# Shaping a minibinder for small nuclear ribonucleoprotein E

How does a small helical protein grip a surface that mixes greasy side chains, exposed backbone and charge? This site on small nuclear ribonucleoprotein E has all three, so a binder must cover nonpolar patches without stranding polar groups. The structures here, and each shift in binding, are computed rather than measured.

Target sequence: MSSKVQKIMVQPINLIFRYLQNKSRVQIWLFDKTDLRIEGQIIGFDEFMNLVLESAEEVDVKNNTRVKVGRLLLKGDNITLIQGVEQ

Starting 66-residue binder: NKFLEFFKKRNYKLSEERKERVSEIIEELFYDVGYSVEDLVQALSFFFIKHGVDIEEFVDFVRKLQ

Computed backbone of the complex, before any changes:
């Protein structure tokens, strides 16, 4: 068993702060639109778990297309999961 | 879906629709893609914090499936 799981279990907020501090580019899955994902660099985050993304793109999973949208505020209530992306 | 049962048996701040949606995602990632419990926690940490999900309970549950 990995001790990394124990550290993640104790300090899950540190994973989110790591994305914020590094301005990591992530792909975000949404509750409201299962065919749409948002990809961008996390540059801000608030106490209500809303995210501000920079250089954001809307990713249409069904048609495999992308639309650049620039800066985007995502409401935390609509976020299902967050994955880091390779550059 | 055992992940759906996990969320239904607990009093987390989740609608039934969201329990169903996230449970389907977790089952696909875990069984079909092969995510470790560490991978699941990392991807869903924001969701867990937002909805008050006890990560230790979730990890314990996943480990019992293995």
């Amino acid at each position: 068993m990995s001790s990394k799981v124990q550290k993640i279990m104790v300090q899950p907020i540190n994973l989110i702060f790591r994305y914020l501090q590094n301005k990591s580019r992530v792909q975000i899955w949404l509750f409201d639109k299962t065919d749409l994902r948002i990809e961008g660099q996390i540059i801000g985050f608030d106490e209500f778990m809303n995210l501000v993304l920079e250089s954001a793109e809307e990713v249409d999973v069904k048609n495999n297309t992308r639309v650049k949208v620039g800066r985007l505020l995502l409401k935390g209530d609509n976020i299902t999961l967050i994955q880091g992306v390779e550059q | 879906n055992k992940f759906l049962e996990f969320f239904k048996k607990r009093n987390y701040k989740l609608s039934e629709e969201r329990k169903e949606r996230v449970s389907e995602i977790i089952e696909e990632l875990f069984y079909d893609v092969g995510y470790s419990v560490e991978d699941l926690v990392q991807a869903l940490s924001f969701f867990f914090i937002k909805h008050g999900v006890d990560i230790e309970e979730f990890v314990d549950f996943v480990r019992k499936l293995q």

The binder's second helix lies against target W29 and F31. Its third runs past target L15, M49 and L81, and its fourth reaches target P12. This design is our first lead.

## 1. R18Q, R21W, Q42S and L44V

Would this variant bind more weakly than the current lead, or more strongly? Far more weakly, the prediction says.

In the lead, both binder arginines rest on target F31, while binder Q42 and L44 meet target L15 and L81, respectively. The variant has no reliable bound arrangement, so the loss cannot be traced to one replacement.

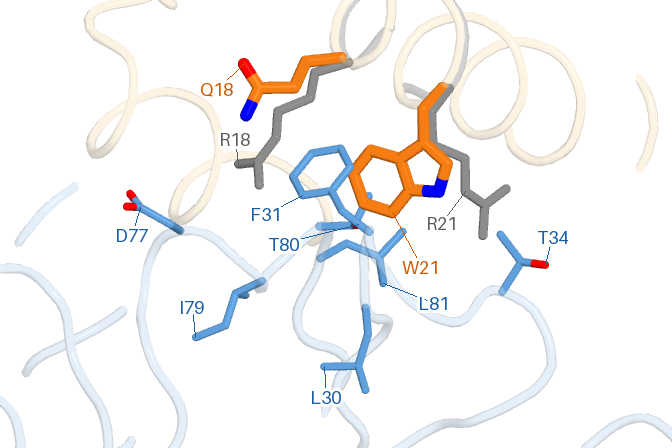
R21W and R18Q laid onto the earlier pose near target F31, T34 and D77, with old side chains gray, new ones orange and target residues blue. Each close-up shows one of several predicted models, with close polar atoms joined by dashes; the discussion ignores those that don't recur across predictions.

## 2. L44F

Does L44F make a stronger or a weaker candidate? A much stronger one, as modelled, and it becomes the current lead.

Leucine touches target L81, whereas phenylalanine spans T80 and L81, suggesting that the broad ring covers this strand better. Binder V22 also gains target F31, and binder Q42 gains target Y19 and a hydrogen bond to the L15 backbone.

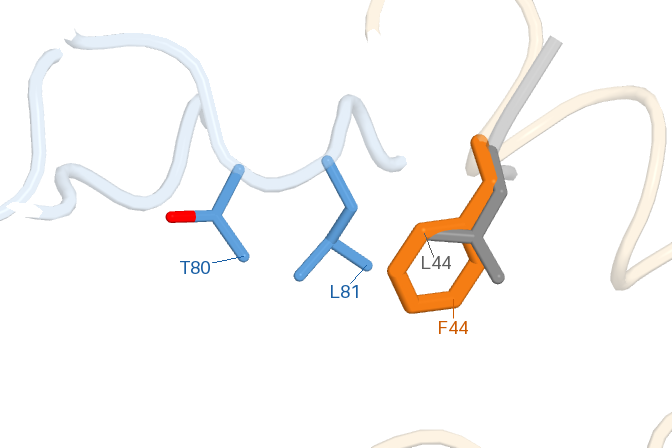
L44F beside target T80 and L81.

## 3. Y35N, Q42L and K50R

How do these replacements compare with the current lead? They are predicted to fall far short.

Binder N35 loses tyrosine's hydrogen bond to target Q83. Binder L42 still touches target L15, but its side chain cannot hydrogen-bond, while R50 preserves the salt bridge to target D77. The lost polar contacts may contribute, though none is tested separately here.

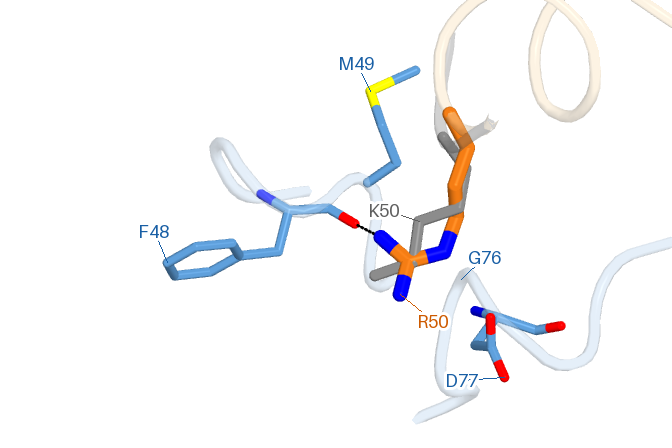
K50R near target M49, G76 and D77.

## 4. K50V

After K50V, how well does the binder bind? About as well as before, by prediction, so the lead keeps lysine.

Valine gives up the salt bridge to target D77 but lies against M49, G76 and D77, while binder R18 gains a salt bridge to target D32. The original charge pair seems dispensable, or else compensated.

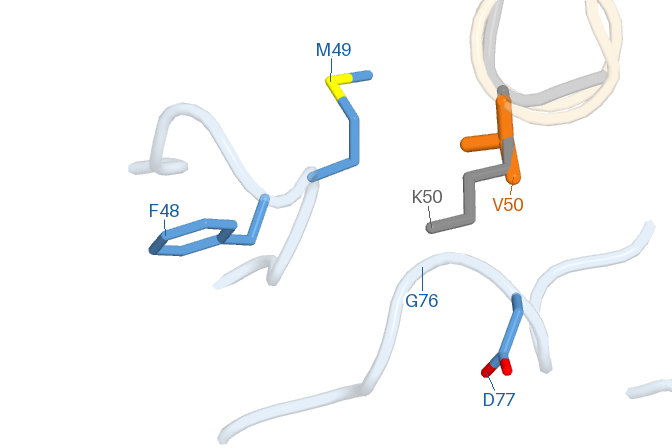
K50V beside target M49, G76 and D77.

## 5. R21W, I25V, L29W and F47V

Do these replacements weaken the interaction? Yes, the computed interaction is far weaker.

In the lead, binder R21 and F47 contact target F31, I25 meets target W29 and L81, and L29 only grazes the surface. Enlarging two side chains while shrinking two others may spoil that fit, but no dependable pose emerges to show how.

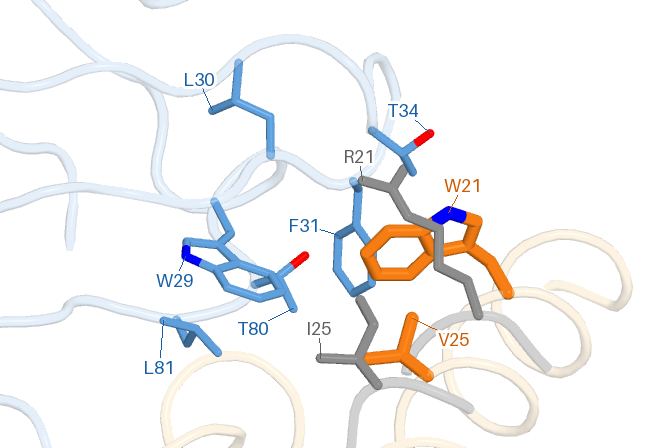
R21W and I25V near target W29, F31, T34 and L81.

## 6. I25W, F46I and E56V

Would this variant hold the target more loosely or more tightly? Much more loosely, according to the prediction.

Binder F46 sits in a hydrophobic pocket that includes target I16, M49, L51, I79 and I82. Isoleucine keeps those neighbours but loses target F45, perhaps filling the space less well. Binder W25 trades target L81 for T34 and T80, and position 56 stays peripheral, so the cause remains open.

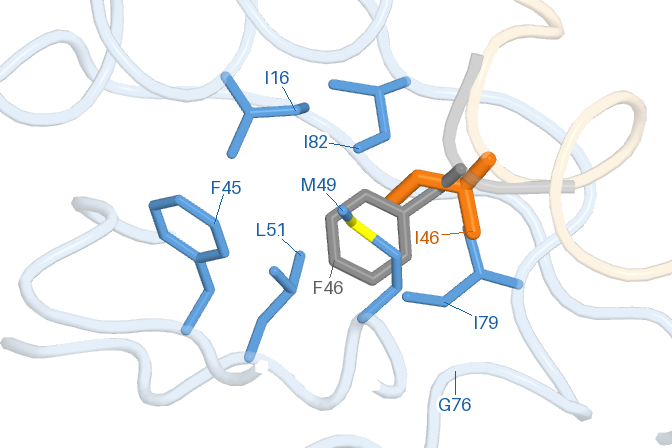
F46I among target I16, F45, M49, L51, I79 and I82.

## 7. R18L, R21E and K50M

Is this a stronger or a weaker candidate? Far weaker, the modelling suggests.

The replacements remove three positive side chains: R18 and K50, which engage target D77, and R21, which hydrogen-bonds to the target L30 backbone. Losing them near an acidic residue could be costly, although the variant cannot be placed with confidence.

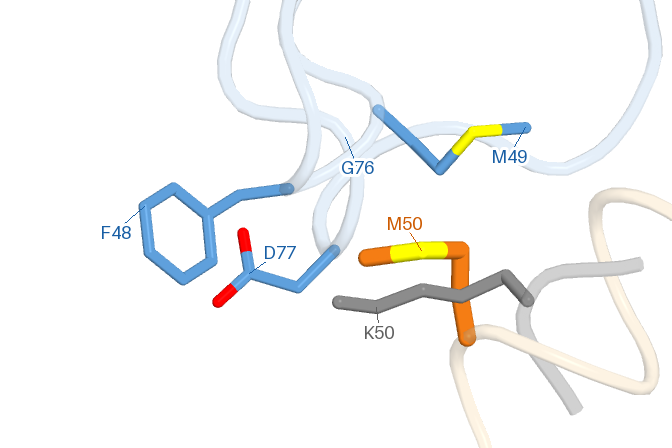
K50M near target F48, M49 and D77.

## 8. R18K

With R18K, how well does the binder hold on? Its predicted binding is about the same, and the lead stands.

Like arginine, lysine lies against target F31 and hydrogen-bonds to the D77 backbone, so either long, positive side chain seems to serve. Binder R21 and Q42 lose hydrogen bonds to the target backbone, and Q42 leaves target Y19, at no evident cost.

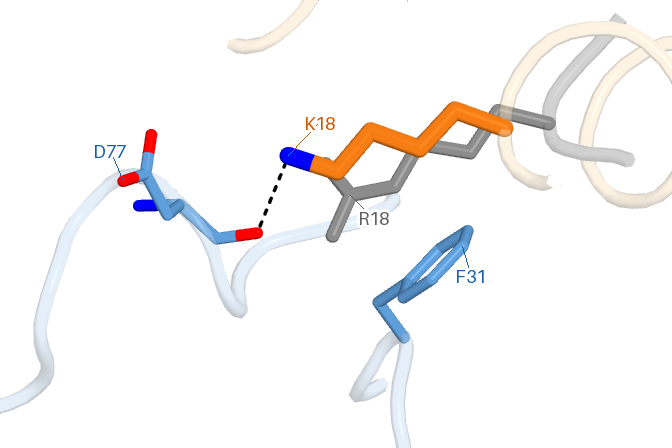
R18K beside target F31 and D77.

## 9. I55Q

Does I55Q weaken the interaction? Yes, it is predicted to.

Isoleucine rests on target P12. Glutamine instead meets target M9 and V10 and hydrogen-bonds to the V10 backbone. Leaving the nonpolar proline ring may cost more than the new bond returns. Binder R21 and Q42 also lose contacts, but the same losses are tolerated with R18K.

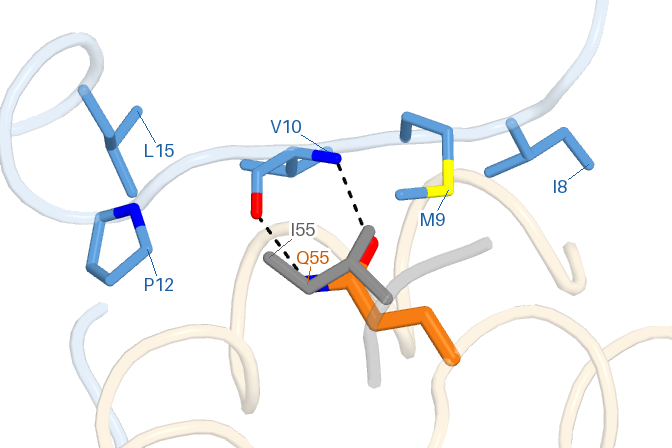
I55Q near target M9, V10 and P12.

## 10. A43R, F44L, I49L and E56Q

How does this variant measure up to the current lead? It is expected to underperform.

F44L undoes the earlier gain and gives up target T80 at that position, making it the natural suspect. Binder R43 adds contact with target L81 and Q83, L49 loses target I13 and I16, and Q56 remains at the fringe.

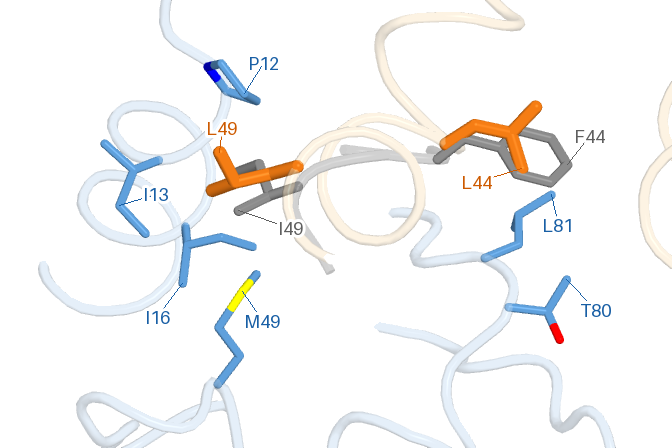
I49L and F44L with target P12, I13, M49, T80 and L81.

## 11. R18G, V41L and Q42N

After these replacements, how well does the binder bind? Far less well, by prediction.

Glycine removes the side chain that reaches target F31 and D77, and may destabilize the binder's second helix. Asparagine shortens the one that meets target L15 and Y19, while binder V41 has little contact to lose. Without a trustworthy pose, these explanations stay tentative.

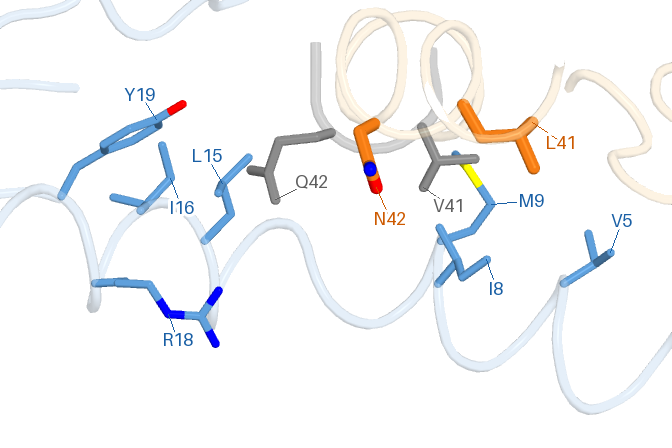
Q42N and V41L near target I8, L15 and Y19.

## 12. E38V

Does E38V loosen the binder's grip? Yes, modelled binding is weaker.

Glutamate only brushes target V5, whereas valine settles against V5 and I8. Elsewhere, binder Q42 loses its hydrogen bond to target L15 and its contact with Y19, and binder S45 leaves target L15. The contacts do not clearly explain the result, though valine's modest taste for helices could matter.

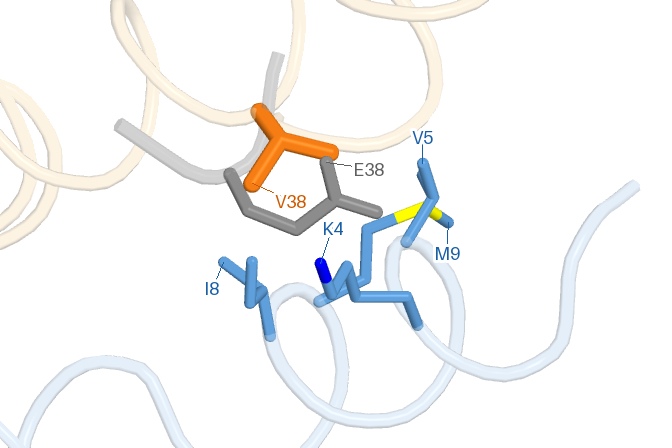
E38V beside target V5 and I8.

## 13. R18A, R21N, E38K and F44W

Would this variant bind more weakly or more strongly than the current lead? Much more weakly, as computed.

Both binder arginines facing target F31 are shortened, position 38 reverses charge, and a bulkier ring replaces the phenylalanine on target T80 and L81. No convincing complex forms in the model, so tryptophan at 44 cannot be judged on its own.

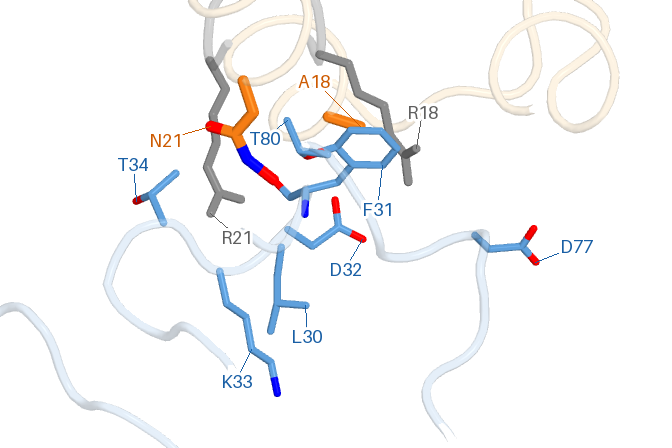
R21N and R18A near target F31, T34 and D77.

## 14. R18K, Q42E, A43R and I49L

Do these replacements make a stronger or a weaker candidate? A stronger one, by prediction, and all four pass into the current lead.

Binder K18 keeps arginine's contacts and adds a salt bridge to target D77. Binder R43 retains the backbone-to-backbone hydrogen bond with target I82 and reaches Q83. Meanwhile, binder E42 only skims the surface, and L49 holds target I13 and M49 but loses P12 and I16. No single replacement earns the credit: R18K alone is neutral, and A43R and I49L also appear in a losing variant.

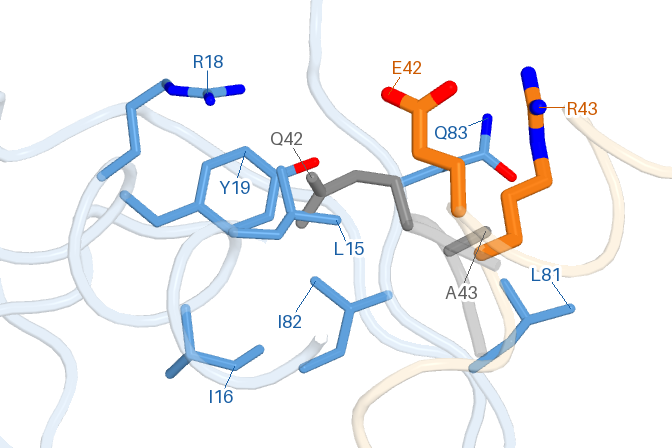
Q42E and A43R near target L15, Y19, I82 and Q83.

## 15. S45A, F47L and I55Q

How does this variant fare against the current lead? It is predicted to outperform it, and all three replacements carry forward.

The pose shifts. Binder A45 rests on target P12, which serine only grazed, while L47 loses target T80 and finds no steady partner. Binder F48 gains target P12, H51 gains target F31 and D77, and K50 loses its salt bridge. Binder Q55 hydrogen-bonds to the target V10 backbone, this time without leaving P12, which may explain why a replacement that hurts alone fits here.

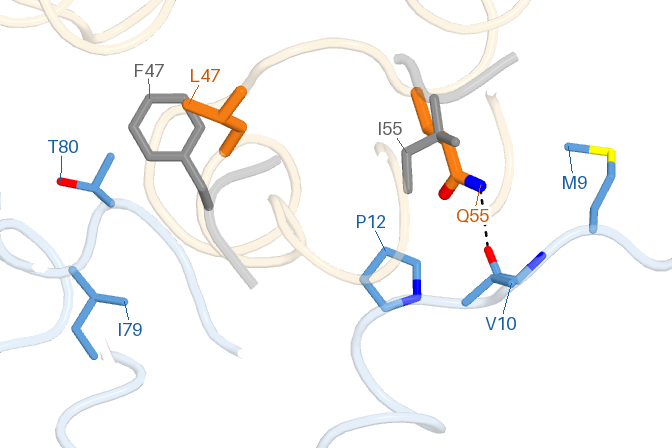
I55Q and F47L near target V10, P12 and T80.

## 16. K18R, A45E, F46Y and L49F

With these replacements, how well does the binder bind? Far less well in the prediction, so the lead is unchanged.

Binder R18 adds a salt bridge to target D32, E45 hydrogen-bonds to the target backbone at N14 and L15, and Y46 does so at target M49. Yet binder positions 45, 48, 49 and 55 all leave target P12, and Q55 loses its bond to target V10. Uncovering the proline, or pushing polar groups into greasy surroundings, may outweigh the new bonds.

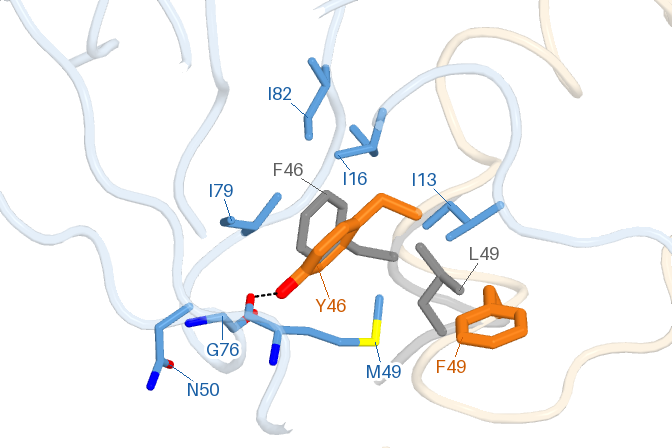
F46Y and L49F among target I13, I16, M49, I79 and I82.

## What this target wants

The best design is variant 15, predicted to bind far better than the start. It carries R18K, Q42E, A43R, L44F, S45A, F47L, I49L and I55Q.

Final sequence: NKFLEFFKKRNYKLSEEKKERVSEIIEELFYDVGYSVEDLVERFAFLFLKHGVDQEEFVDFVRKLQ

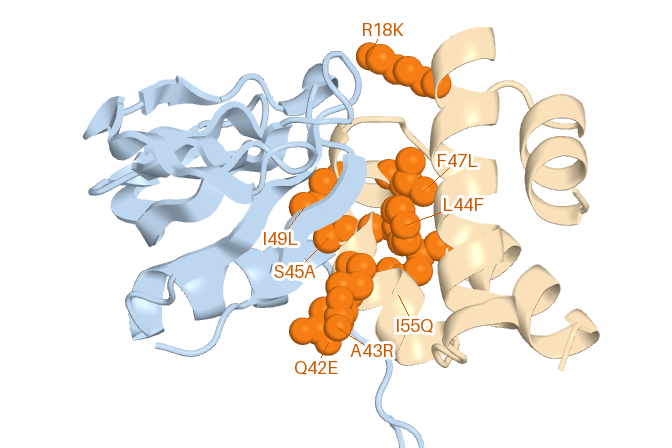
The final complex, with the target pale blue, the binder pale orange and side chains that differ from the start as orange spheres.

The predictions favor a hydrophobic core on the binder's third helix. Phenylalanine at 44, across target T80 and L81, has the clearest support. Phenylalanine at 46 occupies the pocket around target M49, L51 and I79, while binder R43 pairs its backbone with target I82 and hydrogen-bonds to Q83. Nonpolar binder residues A45, F48 and L49 cover target P12, and glutamine at 55 appears to suit when it reaches target V10 while staying on that proline.

On the second helix, the predictions favor long, positive side chains against target F31: lysine or arginine at 18 and arginine at 21. Nonpolar binder V22 and I25 meet target F31 and W29. The salt bridge from binder position 50 looks optional.

They disfavor valine at 38 and leucine at 44. Every variant that replaces binder R21 or F46, or removes the charge at 18, also fares far worse, though always alongside other changes. Extra contacts alone do not promise better predicted binding, especially when existing nonpolar contacts are lost in exchange.